The target is a bacterial multiubiquitin domain-containing protein.

Target sequence: MPETETKESAEKRPHKFHIKIDRAEYTVTEKVMTGAELRHVPPMPIGADRDLFEVIPGKPDRLIGDTDGVEIHDGIRFFTAPRQINPGA

Starting nanobody, numbered sequentially along the chain: QVQLVESGGGLVQAGGSLRLSCAASGYISNILLMGWFRQAPGKEREGVAAMRISSGRPLYADSVKGRFTISRDKGKNTVYLQMDSLKPEDTATYYCAAYVDTDSSHASLHWGQGTQVTVSS

Predicted complex (target, then binder):
């Protein structure tokens, strides 16, 4: 017998998640998104001059690299900040 | 569960090329993303390239863009990393990774065992 809701386990239709980036709200459909994918969620993509962070309630913000995967849940929040120059990256 | 097997690592002179492969097996219908990370001695593990499996859309770290190409075998859950114009700085253990959809709202990250790439000057 399935542990989860049978509809969810049998259906691969896109989930809708409401996410925030820099106080704007967006809808995405993937359970996991990379930093690069998240940067292209706004109509004007987030440029390489900015870092992307995940806000984690009660914990330090998490820096998200372009190829890092982020588990998406409804209400997840991100912000951007000017990137520190990092030699040798 | 998903199993990842890397191959294709080795020794190569600077300016040369290598092609890495990562074959996924097991319950592979739930793979969302596959990609490559690397870790050099004394450095943190860093992302290199990734692919959204549903679309085949590639993503690259800035340090490898224009030199490395991620691709896949459409009929198999195998991703490749074509590594051209290799530099000594590319020397690292390269790991395949996959994010796999679980039963509900979770995804899990799976790693291969790694394959060594050494670029000599």
């Amino acid at each position: 017998m399935p542990e989860t809701e049978t509809k969810e386990s049998a259906e691969k239709r896109p989930h809708k998640f409401h996410i925030k980036i820099d106080r704007a709200e967006y809808t995405v459909t993937e359970k996991v998104m990379t930093g690069a994918e998240l940067r292209h969620v706004p109509p004007m993509p987030i440029g390489a001059d900015r870092d992307l962070f995940e806000v984690i309630p009660g914990k330090p913000d998490r820096l998200i690299g372009d190829t890092d995967g982020v588990e998406i849940h409804d209400g997840i929040r991100f912000f951007t900040a000017p990137r520190q120059i990092n030699p040798g990256a | 569960q998903v199993q990842l097997v890397e191959s294709g690592g080795g020794l190569v002179q600077a300016g040369g090329s290598l092609r890495l492969s990562c074959a996924a097996s097991g319950y592979i219908s739930n793979i969302l993303l596959m990609g490559w990370f690397r870790q050099a001695p004394g450095k943190e593990r860093e992302g290199v390239a990734a692919m959204r499996i549903s679309s085949g859309r590639p993503l690259y770290a800035d340090s490898v863009k224009g030199r490395f190409t991620i691709s896949r075998d459409k009929g198999k859950n195998t991703v490749y990393l074509q590594m051209d114009s290799l530099k000594p700085e590319d020397t690292a253990t390269y790991y395949c990774a996959a994010y796999v959809d679980t039963d509900s709202s979770h995804a899990s990250l799976h790693w291969g065992q790694g394959t060594q790439v050494t670029v000599s000057s």

All structures and binding outcomes here are computed predictions, not assay measurements.

The first variant, Asp103→Ser in the binder's CDR3, is predicted to be neutral. Aspartate has no steady contact, while serine gains a backbone hydrogen bond to target Lys31, apparently too little to matter. The starting design remains the baseline.

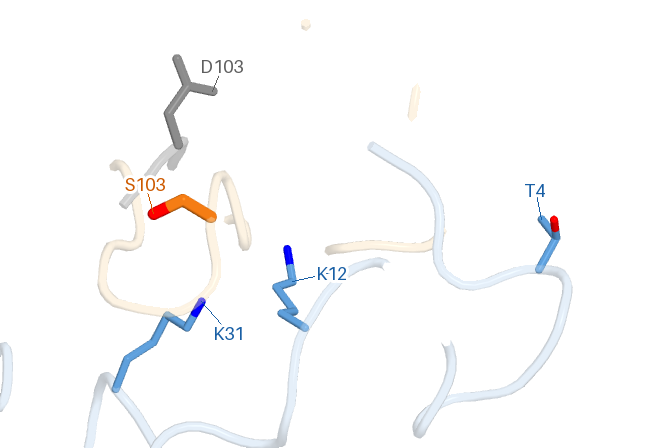
Asp103→Ser is shown with target Thr4, Lys12 and Lys31, with the old side chain gray, the new one orange and target residues blue. Only one of the repeated predictions is pictured each time, with dashes for its possible hydrogen bonds; the text counts only contacts that most of the models share.

With Leu32→Phe in CDR1, predicted affinity falls. Leucine rests against Val32 in a target strand, and with phenylalanine the nanobody has no reliable placement. The rigid ring may fit this spot poorly.

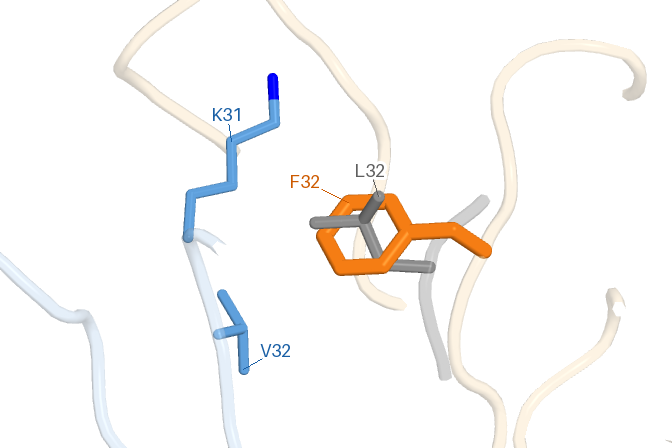
Leu32→Phe is shown beside target Lys31 and Val32.

Arg52→Asn in CDR2 is predicted to be severely deleterious. Arginine lies against target Glu30, forms salt bridges with Glu30 and Glu37, and hydrogen-bonds to the target's Val32 backbone. Short, neutral asparagine cannot make salt bridges, which probably explains why no dependable complex emerges.

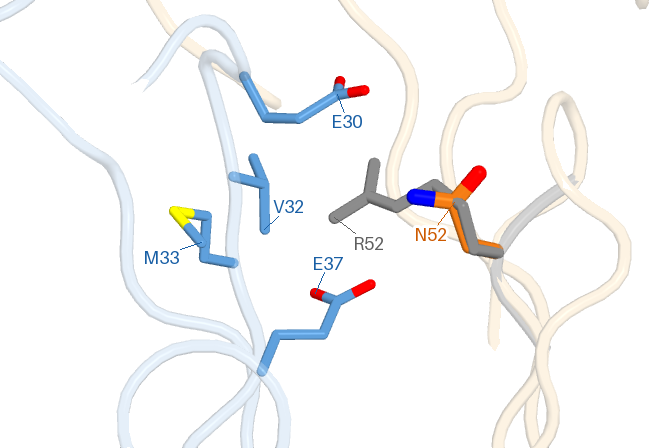
Arg52→Asn, overlaid on the baseline pose, appears with target Glu30, Val32 and Glu37.

Combining Leu32→Phe with the CDR3 replacements Tyr99→Leu, Ser104→Arg and Ser105→Arg makes predicted affinity fall sharply. In the baseline, Tyr99 covers target Val32 and Gly69 and hydrogen-bonds to the Gly69 backbone, while both serines lie near target Lys31. Added positive charge could be unwelcome there, but the pose is uncertain and no single replacement can be blamed.

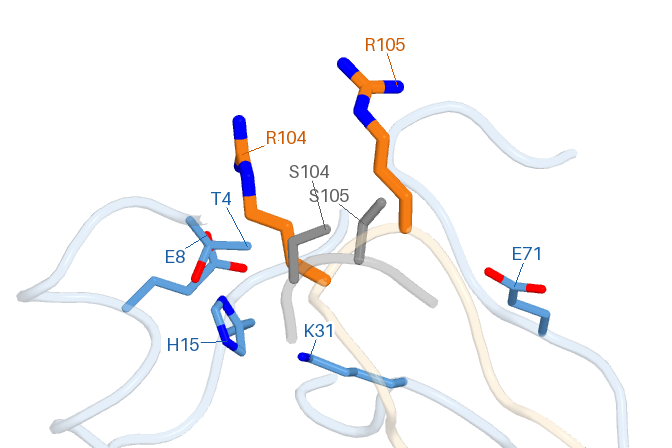
Ser104→Arg and Ser105→Arg, overlaid on the baseline pose, appear with target His15, Lys31 and Glu71.

Ser105→Thr alone raises predicted affinity greatly. Serine only grazes target Lys31, Glu71 and Ile72, whereas threonine nestles against target His15 and Phe17, plausibly through its extra methyl group. Binder Leu32 and Asp103 also gain contacts with Lys31, although binder His106 loses a hydrogen bond to Glu71. This variant becomes the baseline.

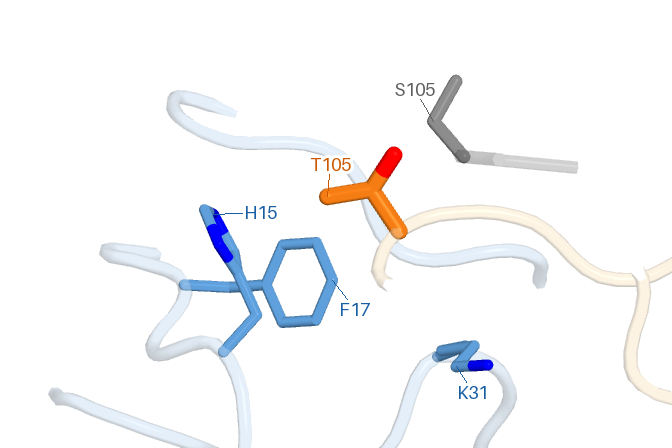
Ser105→Thr is shown with target His15, Phe17 and Lys31.

Asp101→Ser in CDR3 is predicted to be harmful. Aspartate sits against target Lys31 and forms a salt bridge with it. Serine offers only a hydrogen bond, apparently a poor substitute for the charge pair.

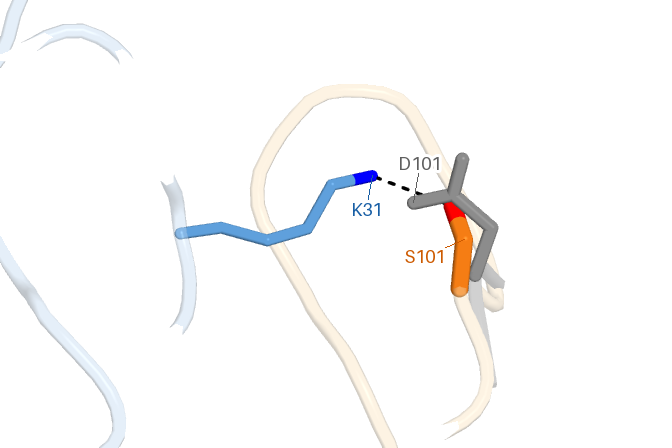
Asp101→Ser is shown beside target Lys31.

Asp101→Pro also underperforms in silico. Proline still presses against target Lys31, but the salt bridge disappears, as does binder Asp103's backbone hydrogen bond to that lysine. Both replacements at 101 remove the negative charge, suggesting that it matters.

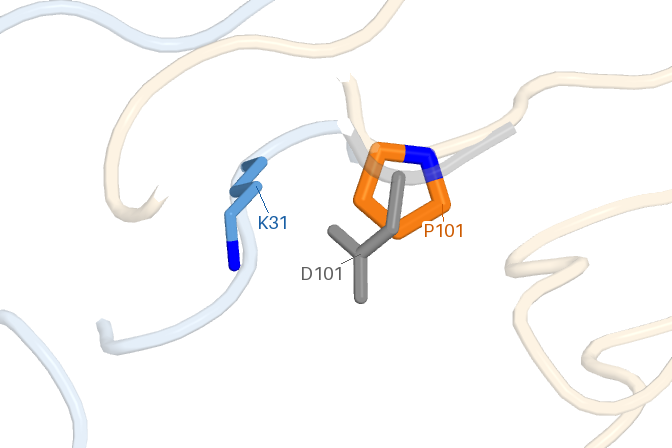
Asp101→Pro is shown beside target Lys31.

For Arg52→Ile, Asp101→Ser and Ser104→Phe together, predicted affinity decreases steeply. The variant gives up the charged partners of target Glu30, Glu37 and Lys31 and puts a bulky ring where serine had only glancing contacts. No trustworthy pose results, and the individual effects cannot be separated.

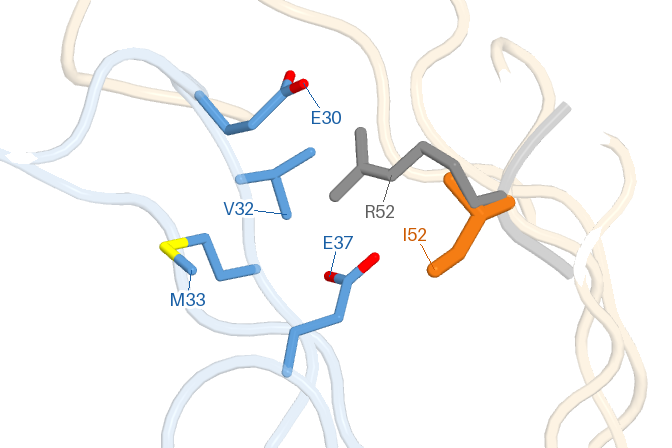
Arg52→Ile, overlaid on the baseline pose, appears with target Glu30, Val32 and Glu37.

The variant with Arg52→Lys, Leu59→Val in CDR2 and Asp103→His is predicted to be strongly deleterious. Lysine keeps both salt bridges and the backbone hydrogen bond, and valine retains target Thr34 and Ala36 while adding Asp66 and Thr67. However, position 103 loses its backbone bond to target Lys31, binder Leu32 leaves that lysine, and Thr105 leaves target His15 and Phe17. Preserving the charge at 52 is evidently not enough in this combination.

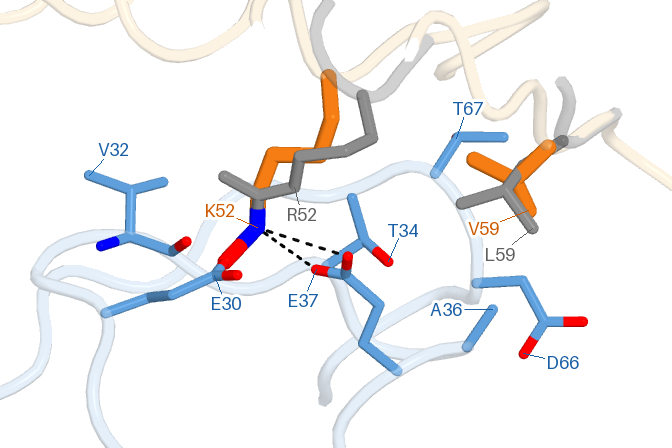
Arg52→Lys and Leu59→Val are shown with target Glu30, Thr34, Ala36, Glu37, Asp66 and Thr67.

Leu32→Met brings a large decrease in predicted affinity. Methionine touches target Lys31 and Val32 just as leucine does. Elsewhere, binder Thr105 loses target Phe17, and binder Asp62 gains a salt bridge to target Arg83. These contacts do not readily explain so large a drop.

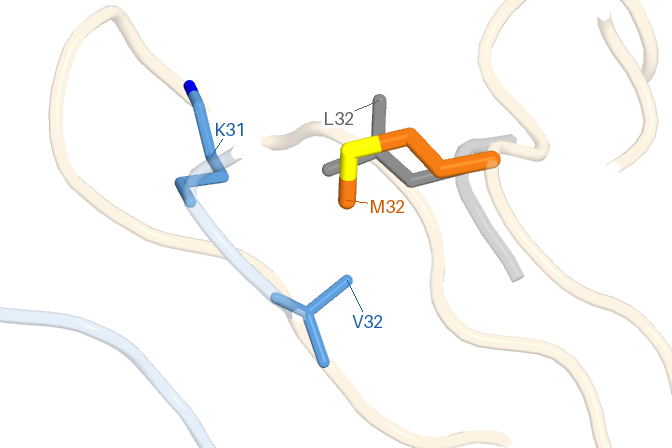
Leu32→Met is shown beside target Lys31 and Val32.

Tyr99→Val is predicted to be very harmful. Valine still meets target Val32 but loses both the packing and the hydrogen bond at Gly69. Binder Leu32 also slips off Val32, and Thr105 off target Phe17, so the large ring may support neighboring contacts.

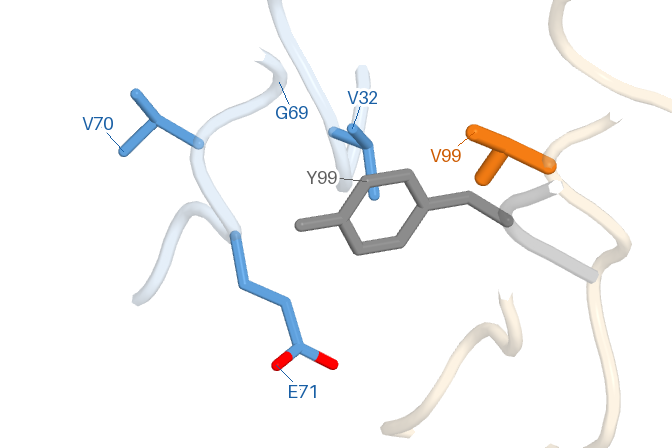
Tyr99→Val is shown with target Val32, Gly69 and Glu71.

With Arg52→Tyr, predicted affinity falls steeply and the binding mode becomes uncertain. Tyrosine is large and can donate a hydrogen bond, but like asparagine it probably fails to replace a positive charge between target Glu30 and Glu37.

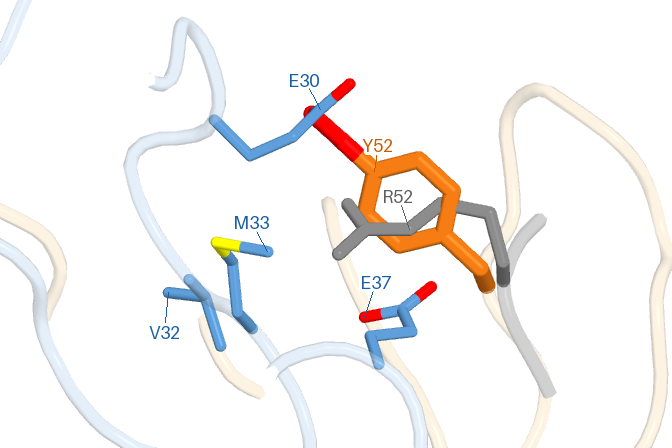
Arg52→Tyr is shown with target Glu30, Val32 and Glu37.

Tyr99→Leu on its own underperforms badly in silico, with no convincing pose. Like valine, leucine lacks tyrosine's flat ring and hydroxyl, so hydrophobicity alone seems insufficient over target Val32 and Gly69.

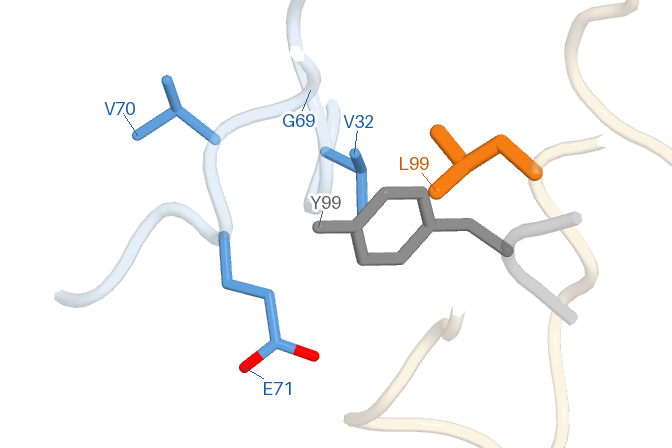
Tyr99→Leu is shown with target Val32, Gly69 and Glu71.

Ala50→Ser in CDR2, joined by Arg52→Ser, Asp103→Tyr and Ser104→Asp, greatly decreases predicted affinity. The baseline's Ala50 rests on target Thr67, and positions 103 and 104 border target Lys31. The variant has no reliable placement. Losing arginine's salt bridges could suffice, so little is learned about the other replacements.

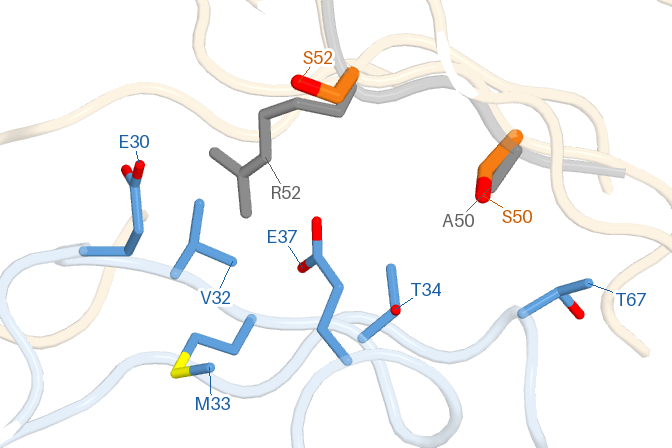
Ala50→Ser and Arg52→Ser, overlaid on the baseline pose, appear with target Glu30, Glu37 and Thr67.

Arg52→Asp, Tyr99→Gln, Thr105→Ser and Ala107→Thr together are predicted to be highly deleterious. Aspartate would face two target glutamates with like charge, the ring at 99 is gone, and the earlier threonine is undone, while Ala107 in CDR3 had only brushed the target. With the pose unresolved, the blame cannot be divided.

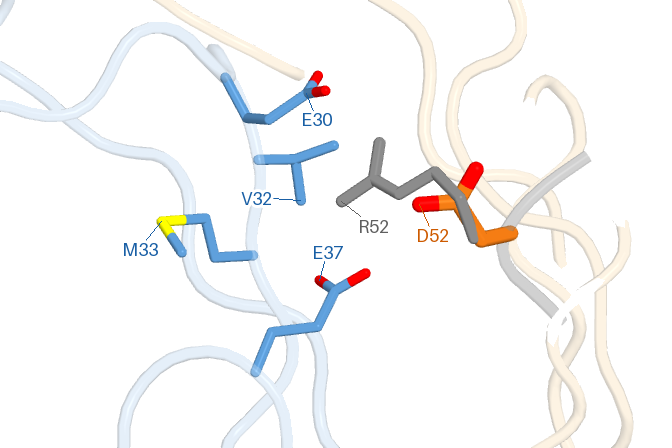
Arg52→Asp, overlaid on the baseline pose, appears with target Glu30, Val32 and Glu37.

With Tyr99→Trp, predicted affinity rises. Tryptophan keeps target Val32 and Gly69 and extends to Glu71. The hydrogen bond to Gly69 is lost, as are binder Leu32's contact with target Lys31 and Thr105's with target Phe17. Given the valine and leucine results, a broad aromatic surface appears more important than that bond. This variant is the new baseline.

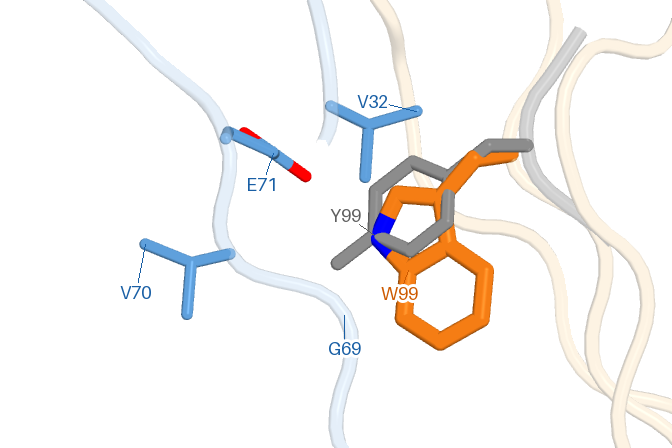
Tyr99→Trp is shown with target Val32, Gly69 and Glu71.

Ser29→Asp in CDR1, with His106→Thr and Leu109→Lys in CDR3, outperforms the baseline in silico. Position 29 has no steady contact either way. Thr106 settles against target His73, where histidine had only grazed target Lys31, while Lys109 comes near the like-charged target Arg62. Binder Trp99 gains a hydrogen bond to target Glu71, and a backbone bond to Lys31 shifts from binder Asp103 to Thr102. No replacement can be credited alone, and all three enter the baseline.

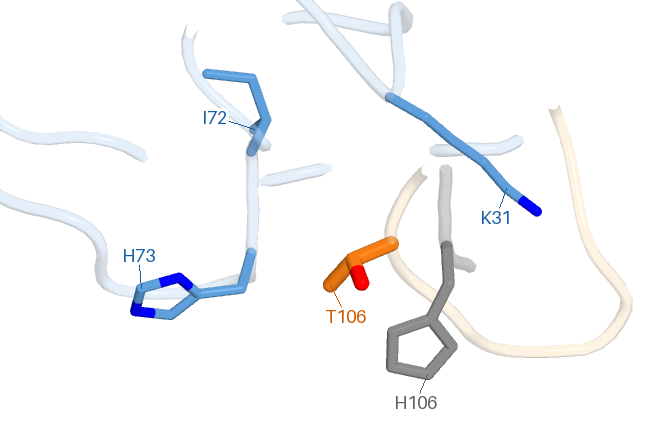
His106→Thr is shown with target Lys31, Ile72 and His73.

Asn30→Arg and Met34→Val in CDR1, together with Leu59→Phe and Ser104→Asp, are predicted to be beneficial. Phe59 keeps leucine's contacts with target Thr34 and Ala36 and adds the helix residue Glu37. Asp104 retains serine's backbone bond to target Lys31, and Val34 has no steady contact. Binder Val48 gains a backbone bond to target Thr67, and Arg52 packs against target Glu30. The added contacts may outweigh two like-charge pairings, binder Arg30 with target Lys12 and binder Asp62 with target Asp66. All four replacements join the baseline, their separate contributions unknown.

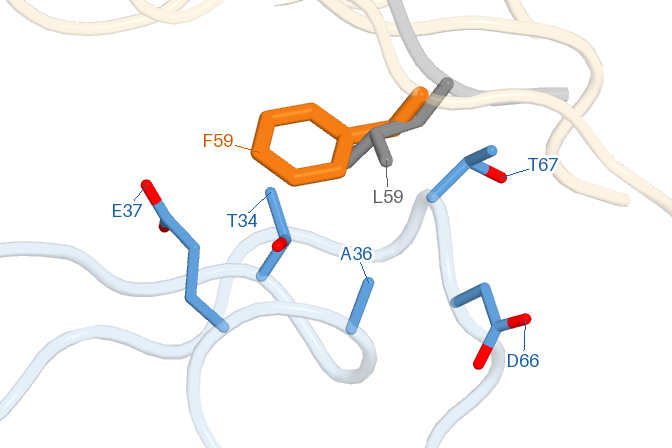
Leu59→Phe is shown with target Thr34, Ala36 and Glu37.

Lys109→Arg leaves predicted affinity essentially unchanged. In this baseline lysine only skims target Glu71, and arginine lies near target Arg62 without gaining a favorable contact. Lysine stays.

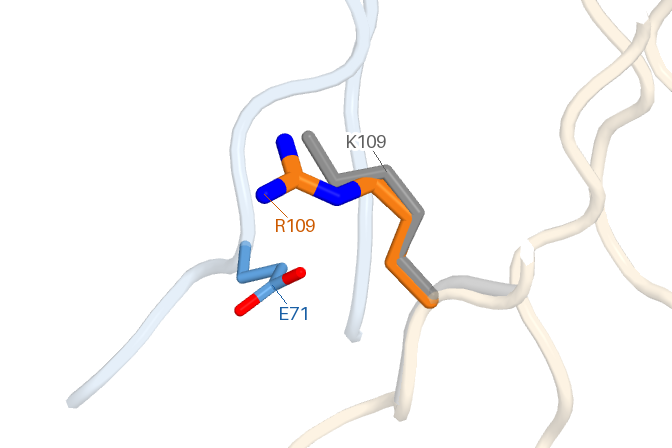
Lys109→Arg is shown with target Glu71.

The best design overall carries Ser29→Asp, Asn30→Arg, Met34→Val, Leu59→Phe, Tyr99→Trp, Ser104→Asp, Ser105→Thr, His106→Thr and Leu109→Lys. It far outperforms the starting nanobody in silico, and its interface is modelled with confidence.

Final sequence: QVQLVESGGGLVQAGGSLRLSCAASGYIDRILLVGWFRQAPGKEREGVAAMRISSGRPFYADSVKGRFTISRDKGKNTVYLQMDSLKPEDTATYYCAAWVDTDDTTASKHWGQGTQVTVSS

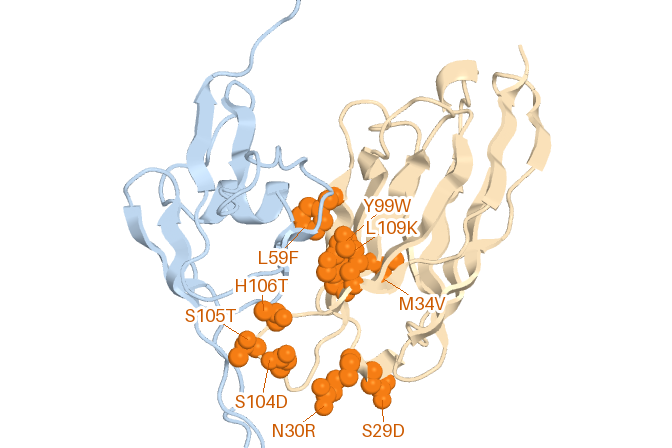
The whole final complex is shown with the target pale blue, the binder pale orange and side chains that differ from the start as orange spheres.

Against this target, the predictions favor a binder that pairs charges on either side of a packed patch around target Val32. Binder Arg52 bridges target Glu30 and Glu37, and binder Asp101 pairs with target Lys31, which also takes backbone hydrogen bonds from CDR3. Between them, position 99 wants a large aromatic side chain, preferably tryptophan, over target Val32, Gly69 and Glu71, while binder Leu32 and Leu33 complete the packing on Val32. Threonine is preferred to serine at 105, although its contacts with target His15 and Phe17 do not persist in the final model. Phe59 against target Thr34, Ala36 and Glu37, and Thr106 against target His73, are supported only as parts of combinations.

The predictions argue against removing the charge at binder position 52 or 101, placing smaller aliphatic residues at 99, or exchanging Leu32 for phenylalanine or methionine. Positions 103 and 109 tolerate the single replacements tested but gain nothing from them.